# Mutating a nanobody against an Algoriphagus 2'-5' RNA ligase

This site on the 2'-5' RNA ligase from Algoriphagus posed a familiar chemical problem: its strands and loops mixed aromatic and aliphatic side chains with charged and polar ones. A binder had to cover the greasy parts while compensating the polar groups for any water it displaced. All structures and binding outcomes below came from computation, and none was measured.

Target sequence: MKNMQKYFLAILPPQEFLEKVEELKLHLREKFNVKYALKSPAHVTVKMPFSYDEHKEEKLASMLQDFCSNKSTFGMRVKGVDTFGKRVIFLDIKAEQDLYTFQSDLKKFLKTQVHLPDELSDRNYHPHMTVAFKDLKRQIFEAVFQEVKEAKLESEFQVSELTLLKRLDGKWSPHMNFLLKN

Starting nanobody (VHH): EVQLVESGGGLVQAGDSLRLSCTASGRTSNLRAMAWFRQAPGKEREFVSVIFLAIELGDYADSVRGRFSISADSAKNTVYLQMNSLKPEDTAVYYCAVRSKNKYRDVLKPDGYTHWGQGTQVTVSS

In silico complex, binder last:
């Protein structure tokens, strides 16, 4: 019997920076009641959410680890704040070609080997780390935007693993990690 | 190069609905946003709606919020503008536009859009 669950694939920042972003999101909840971004840890999506049979998770994990074992680590820089109109506030990713190549290769692998279709966002990829969306009302947008800018969050790190997140009880939690090749 | 083709315009009465389509073809990878602008006679081209392709999220000018909705067909590189409760002041040529640049803050301004369609006429009679 199939048991379809929801997953997505992302890059998570190092724990120290992850905690700083989570602290900012908690501050936004306290000050503005903007809290929807707390339903996931800080992340940069590389594959949009998909449904998959939970009974086949071990096979999926094996395939993802095989994919990642052939990929070199690469650098990522989080710096600056940008928005999608007045709807989403995110930390900007100063991405080098390596991230775009990784995402493109992953997308092709998932389509051809795992039979996961490309979503519109996967085909029009723009890396970002969301801190406020969905419950971000127009009336408070500028105040929240200034608050995020004043936090001056930035980080530079090596991406050494890919994370599979799983949807449980309305939240996204890190579920499995796959190591890139040194 | 990207090519944009609009369709769905026409003559309707106040209170009616229309649905506009914009299909992108050619080099459609790395598009950041697709938007609708409109231009009434003697007026400047004004923002109507945008969809951010990286997150499939729409936004609207205040004058159309609650009446218009924007959506995308992810398989076809097509964006739709559903226009409900049309008013005579909605009369204009409606243009589809795309941007492929990184900055999303200036989506309300035509200057940031790199390719435009030929436009489709919408006329709303009272």
């Amino acid at each position: 019997m199939k048991n379809m669950q929801k997953y997505f694939l992302a890059i998570l920042p190092p724990q120290e920076f992850l905690e700083k972003v989570e602290e900012l999101k908690l501050h936004l909840r306290e000050k503005f009641n903007v809290k929807y971004a707390l339903k996931s840890p800080a992340h940069v999506t590389v594959k949009m959410p998909f449904s998959y049979d939970e009974h086949k998770e071990e096979k999926l994990a094996s395939m993802l680890q095989d994919f990642c074992s052939n990929k070199s680590t690469f650098g990522m820089r989080v710096k600056g704040v940008d928005t999608f109109g007045k709807r989403v506030i995110f930390l900007d990713i100063k991405a080098e070609q390596d991230l775009y190549t990784f995402q493109s290769d992953l997308k092709k692998f998932l389509k051809t080997q795992v039979h996961l279709p490309d979503e519109l966002s996967d085909r029009n990829y723009h890396p970002h780390m969301t801190v406020a969306f969905k419950d971000l009302k127009r009336q408070i947008f500028e105040a929240v935007f200034q608050e995020v800018k004043e936090a001056k969050l930035e980080s530079e790190f090596q991406v050494s693993e890919l994370t599979l997140l799983k949807r449980l009880d309305g939240k996204w939690s890190p579920h499995m990690n796959f190591l890139l090749k040194n | 190069e990207v090519q944009l083709v609009e369709s769905g315009g026409g003559l309707v009465q106040a209170g009616d609905s229309l649905r506009l389509s914009c299909t992108a073809s050619g080099r459609t990878s790395n598009l950041r946003a697709m938007a609708w602008f409109r231009q009434a006679p003697g007026k400047e081209r004004e923002f109507v709606s945008v969809i951010f392709l990286a997150i499939e999220l729409g936004d609207y000018a205040d004058s159309v919020r609650g009446r218009f909705s924007i959506s995308a067909d992810s398989a076809k590189n097509t964006v739709y503008l559903q226009m409900n409760s049309l008013k005579p002041e909605d009369t204009a040529v409606y243009y589809c536009a795309v941007r492929s640049k990184n900055k999303y803050r200036d989506v309300l301004k035509p200057d940031g859009y790199t390719h435009w369609g030929q436009g489709t006429q919408v006329t709303v009679s009272s």

Numbering runs sequentially along each chain, without an antibody scheme. Initially, the binder's CDR2 lay across target Phe84, Gly85, Arg87, Val88 and Leu120, while CDR1 and CDR3 both reached target His126. Each variant added one binder mutation to the best design so far and was compared with that design.

## Ile55→Tyr

Binder Ile55, in CDR2, rested against target Phe84 and Val88. With tyrosine in its place, the predicted outcome was a large decline in binding, and isoleucine stayed. The variant could not be placed reliably on the target, so there were no new contacts to interpret. A compact aliphatic side chain probably suited this hydrophobic spot better than a long ring with a polar tip.

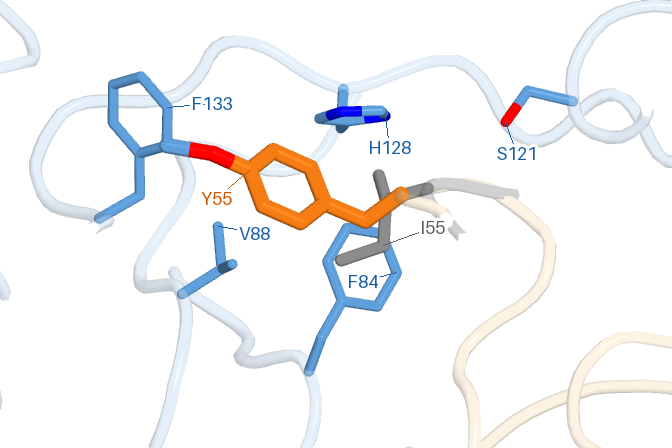
Ile55→Tyr near target Phe84, Val88 and Phe133, with the old side chain gray, the new one orange and target residues blue. Throughout, dashed lines are the polar contacts of just the one model drawn; the text counts only contacts that most of the models share.

## Leu108→Tyr

Binder Leu108, in CDR3, had no consistent contact with the target. The tyrosine variant was predicted to outbind the starting design and became the best design so far. Tyr108 lay against target Gly85 and Lys86 and hydrogen-bonded to the Lys86 backbone, while the backbone of binder Ile55 gained a bond to target Ser121. Glycine leaves a loop's main chain accessible, which likely favored a flat ring carrying a hydroxyl.

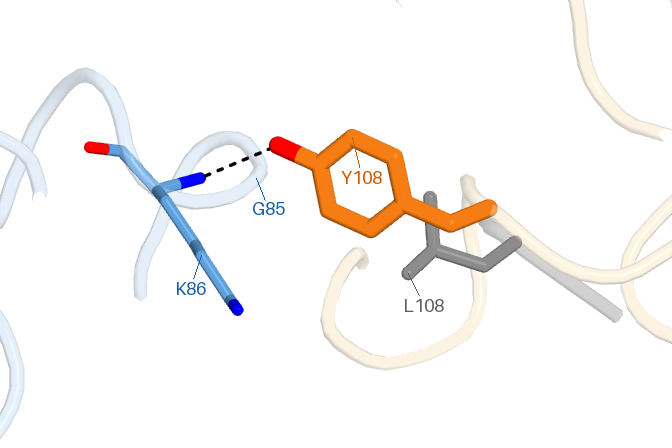
Leu108→Tyr with target Gly85 and Lys86.

## Ser29→Leu

Binder Ser29, in CDR1, made no lasting target contact and was changed to leucine. The computed verdict was an equivalent binder, so serine was retained. Leu29 did not engage the target either, and presumably its extra hydrophobic surface had nothing to cover.

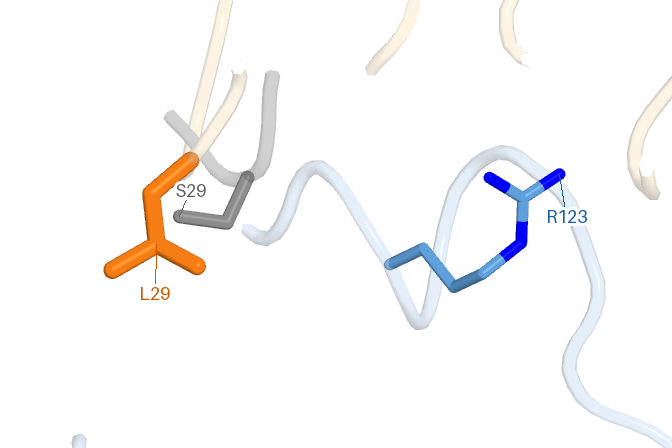
Ser29→Leu near target Arg123.

## Val107→Ile

Binder Val107, in CDR3, only grazed target Gly85. When it became isoleucine, predicted binding declined, and the mutation was dropped. Ile107 made the same marginal contact, so the contacts did not explain the loss. One possibility was that even an extra methylene crowded the loop next to binder Tyr108.

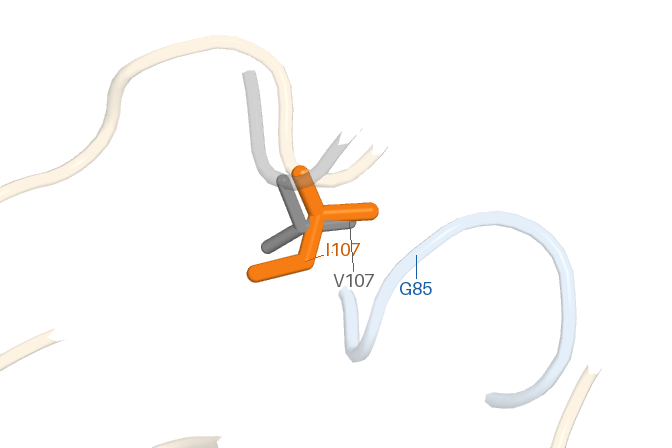
Val107→Ile beside target Gly85.

## Arg105→Leu

Binder Arg105, in CDR3, leaned on target Phe145 but also sat near the positive charge of target Lys149. The leucine variant was predicted to match the best design so far and was not adopted. Leu105 had no regular target contact. Losing the packing may have offset relief from charge repulsion, or neither mattered much.

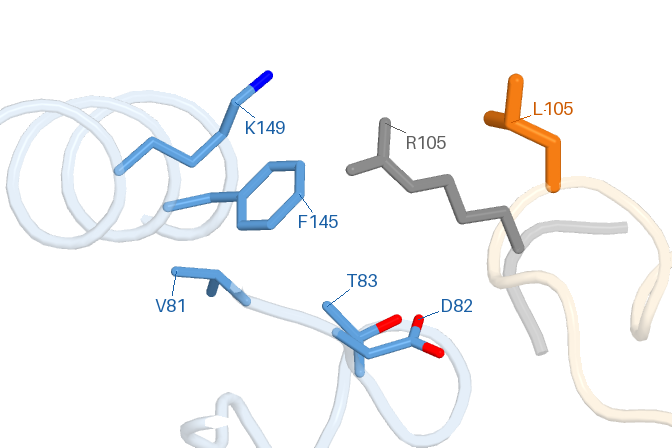
Arg105→Leu with target Phe145, Lys149 and Val81 to Thr83.

## Leu31→Phe

Binder Leu31, in CDR1, brushed target Asn124 and was replaced by phenylalanine. The modelled verdict was a comparable binder, and leucine remained. Phe31 touched Asn124 just as lightly, suggesting that the position had room for a ring but no additional use for one.

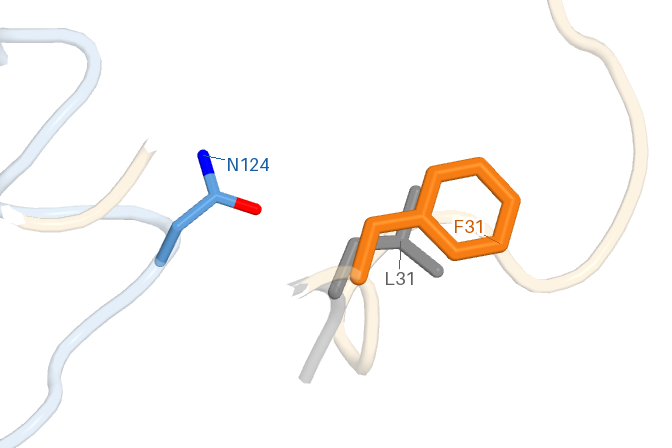
Leu31→Phe beside target Asn124.

## Ser29→Asn

Binder Ser29, still without a regular partner, was next changed to asparagine. No real change in binding was predicted, and the variant was set aside. Asn29 skimmed target Arg123 and Asn124. Elsewhere, the binder's Leu31 backbone bonded to Asn124, its Phe52 met target Arg87 and its Ser74 met target Glu119. These additions apparently contributed little overall.

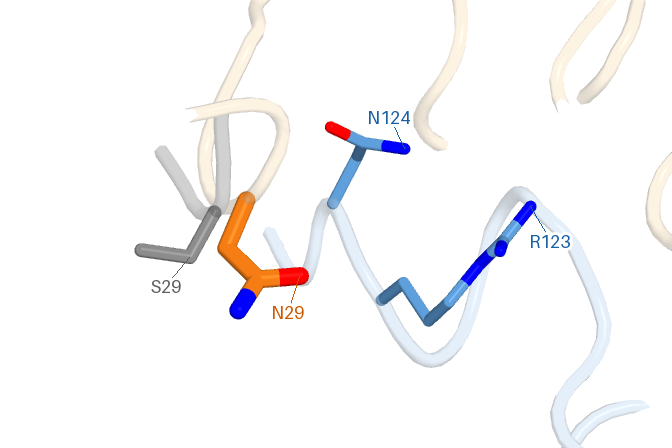
Ser29→Asn with target Arg123 and Asn124.

## Ser29→Met

Methionine was also tried in place of the unengaged binder Ser29. This variant was expected to bind about as well as the best design so far, so serine again stayed. Met29 found no partner, although binder Leu31 made a backbone bond to target Asn124 and binder Asp62 formed a salt bridge with target Arg138. The indifference to leucine, asparagine and methionine suggested a position facing mostly solvent.

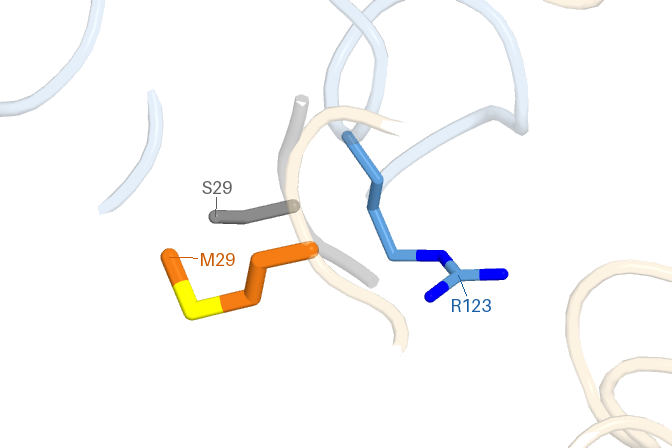
Ser29→Met near target Arg123.

## Asn102→Asp

Binder Asn102, in CDR3, lightly touched target Asp82 and His126. For the aspartate variant, the predicted verdict was an equivalent binder, and it was not carried forward. Asp102 lost those faint contacts. They were probably worth little, and the new charge may have stayed far enough from Asp82 to avoid a penalty.

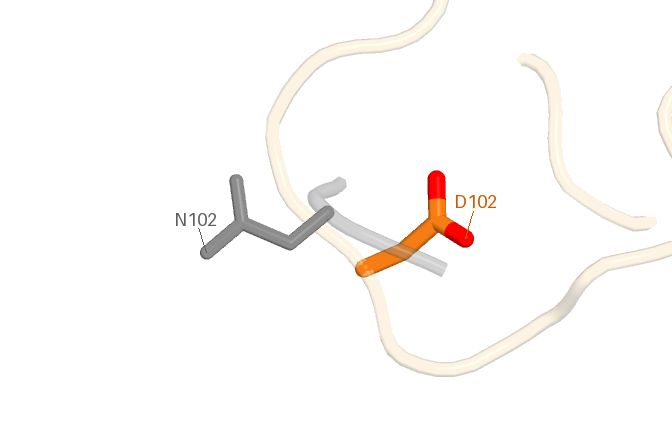
Asn102→Asp, with the old binder overlaid on the new pose and no target residue close enough to draw.

## Arg32→Tyr

Binder Arg32, in CDR1, lay against target His126 and hydrogen-bonded to the backbone of target Tyr125. Changing it to tyrosine improved predicted binding, giving a new best design so far.

Tyr32 contacted both Phe84 and His126 on the target and bonded to the Thr83 backbone. The backbone of binder Asn30 gained bonds to the target's Arg123 backbone and Asn124, and that of binder Leu31 to Asn124, while binder Ile55 lost its bond to target Ser121. A ring spanning the target's aromatic side chains plausibly helped seat the rest of CDR1.

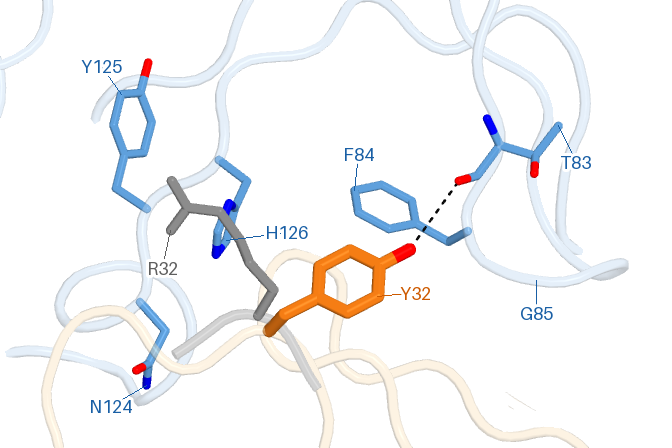
Arg32→Tyr with target Thr83, Phe84, Tyr125 and His126.

## Tyr32→Val

Binder Tyr32, touching target Phe84 and His126 and bonded to the Thr83 backbone, was changed to valine. The variant was predicted to underperform the best design so far, and tyrosine was kept. Val32 no longer held contact with the target. The backbone bond between binder Asn30 and target Arg123 disappeared, as did a salt bridge between binder Lys101 and target Asp82. Valine was probably too short to reach a surface that both arginine and tyrosine had touched.

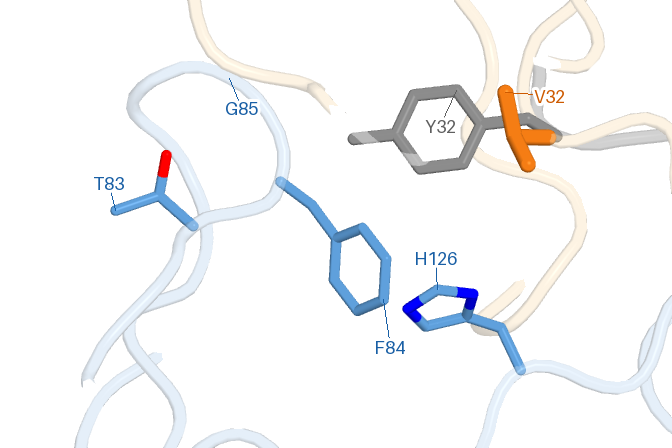
Tyr32→Val with target Thr83, Phe84 and His126.

## Leu31→Ser

Binder Leu31 by now hydrogen-bonded through its backbone to target Asn124 and His126. With serine there, the computed verdict was an impaired binder, and the mutation was discarded. Ser31 only grazed Asn124, and the bridge from binder Lys101 to target Asp82 was lost. Since phenylalanine had been tolerated in an earlier design, a bulky hydrophobic side chain may have helped hold this backbone in position.

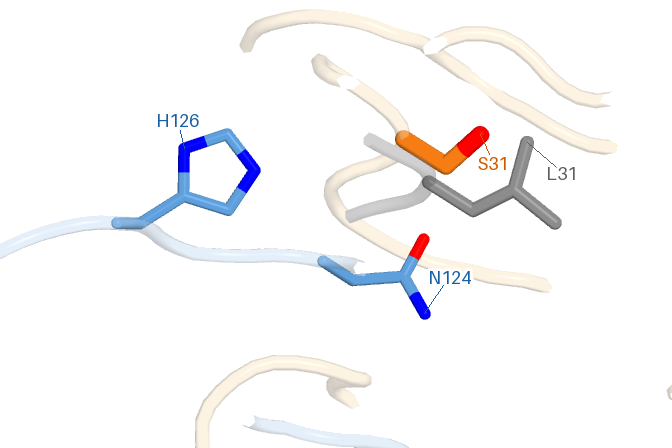
Leu31→Ser with target Asn124 and His126.

## Val107→His

Binder Val107, at the very edge of contact with target Gly85, was changed to histidine. The predicted outcome was a decline, so valine stayed. Yet His107 pressed against Gly85 and bonded to its backbone, and binder Lys101 gained a salt bridge with target Asp92. These contacts did not account for the result. Both isoleucine and histidine are larger than valine, so limited room was a possible common cause.

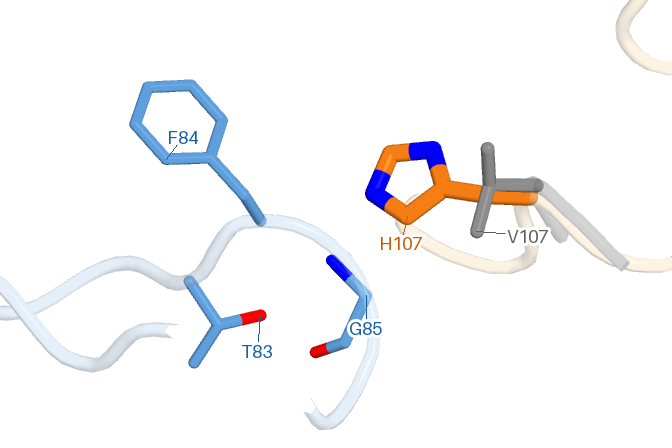
Val107→His with target Thr83, Phe84 and Gly85.

## Ala54→Ser

Binder Ala54, in CDR2, touched target Phe84 and His126, and its backbone bonded to target Ser121. The serine variant was predicted to outbind the best design so far and replaced it. Of those contacts, Ser54 kept only the one with His126, and binder Leu53 also lost its backbone bond to Ser121. The contacts left the gain unexplained, though a small polar side chain may have suited the histidine's surroundings.

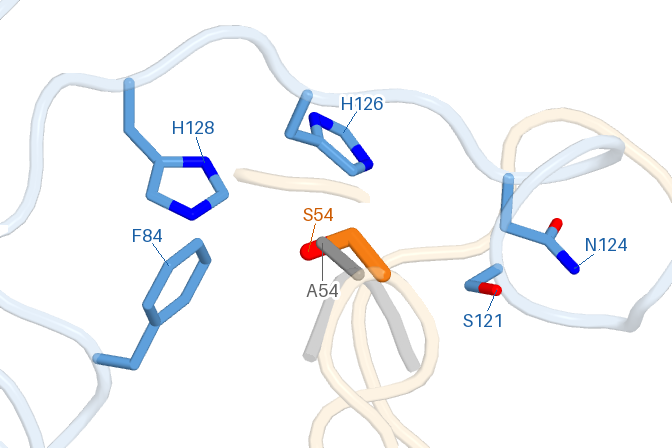
Ala54→Ser with target Phe84, Ser121, His126 and His128.

## Leu57→Lys

Binder Leu57, in CDR2, sat in loose contact with target Arg87, Val88, Phe133 and Lys134. For lysine, the predicted verdict was a severely impaired binder, and leucine was retained.

Lys57 kept only a glancing contact with Arg87, and the bridge from binder Lys101 to target Asp82 broke. Binder Glu56, Arg65 and Lys103 gained contacts with the target's Leu120 backbone, Arg138 and Asp92, respectively, without making up the loss. The mutation likely removed hydrophobic cover while bringing a positive charge toward Arg87 and Lys134.

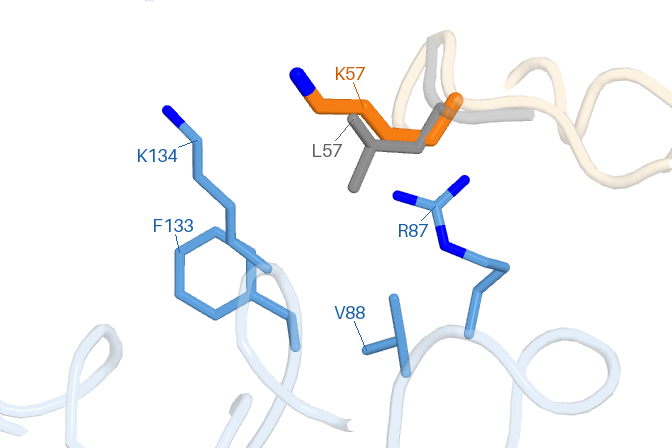
Leu57→Lys with target Arg87, Val88, Phe133 and Lys134.

## Tyr108→Glu

Binder Tyr108 covered target Gly85 and Lys86 and bonded to the Lys86 backbone. Replacing it with glutamate lowered predicted binding, so tyrosine stayed. Glu108 formed a salt bridge with target Arg138, but the ring's contacts and the bridge from binder Lys101 to target Asp82 were gone. An exposed ion pair was probably a poor trade for a fitted ring, since water competes well for charges.

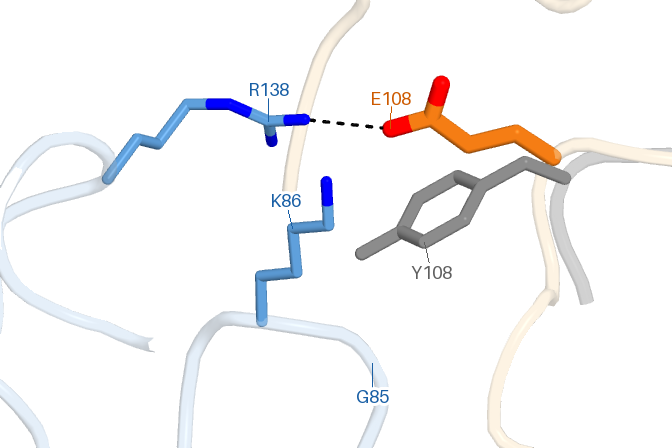
Tyr108→Glu with target Gly85, Lys86 and Arg138.

## The resulting design

The best design overall carried Arg32→Tyr, Ala54→Ser and Leu108→Tyr. It was predicted to bind far better than the starting nanobody, with a confidently modelled interface.

Final sequence: EVQLVESGGGLVQAGDSLRLSCTASGRTSNLYAMAWFRQAPGKEREFVSVIFLSIELGDYADSVRGRFSISADSAKNTVYLQMNSLKPEDTAVYYCAVRSKNKYRDVYKPDGYTHWGQGTQVTVSS

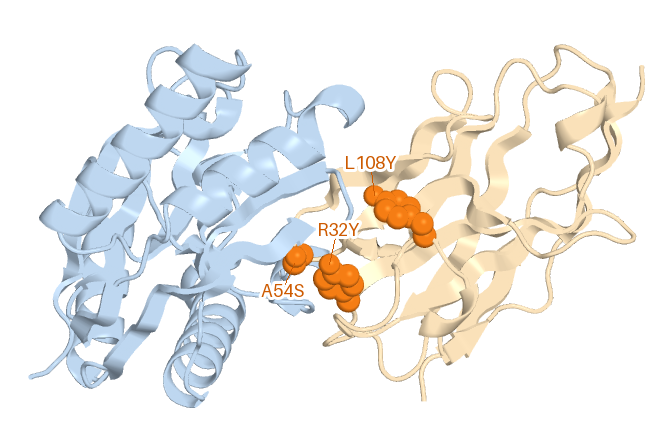
The whole final complex, with the target pale blue, the binder pale orange and the side chains that differ from the start as orange spheres.

## What this target wanted from a binder

The predictions favored covering target Phe84 and its neighbors with well-fitted side chains. On the binder, that meant tyrosine at 32 against Phe84 and His126, isoleucine at 55 against Phe84 and Val88, and tyrosine at 108 along Gly85 and Lys86. They also preferred serine to alanine at 54, leucine to lysine at 57, a bulky hydrophobic residue at 31 and valine at 107.

Around this core, the final model had backbone hydrogen bonds from binder Asn30 and Leu31 to the target's Arg123 to His126 stretch. Binder Phe52 lay on Phe84 and Gly85, and salt bridges joined binder Asp59 to target Arg138 and binder Lys101 to target Asp82. None of Asn30, Phe52, Asp59 or Lys101 was mutated, so their individual worth remained untested. The substitutions tried at binder positions 29, 102 and 105 made little predicted difference.

The predictions argued most strongly against tyrosine at 55 and a positive charge at 57. They also disfavored small replacements at 31 or 32, larger ones at 107, and trading the ring at 108 for a salt bridge.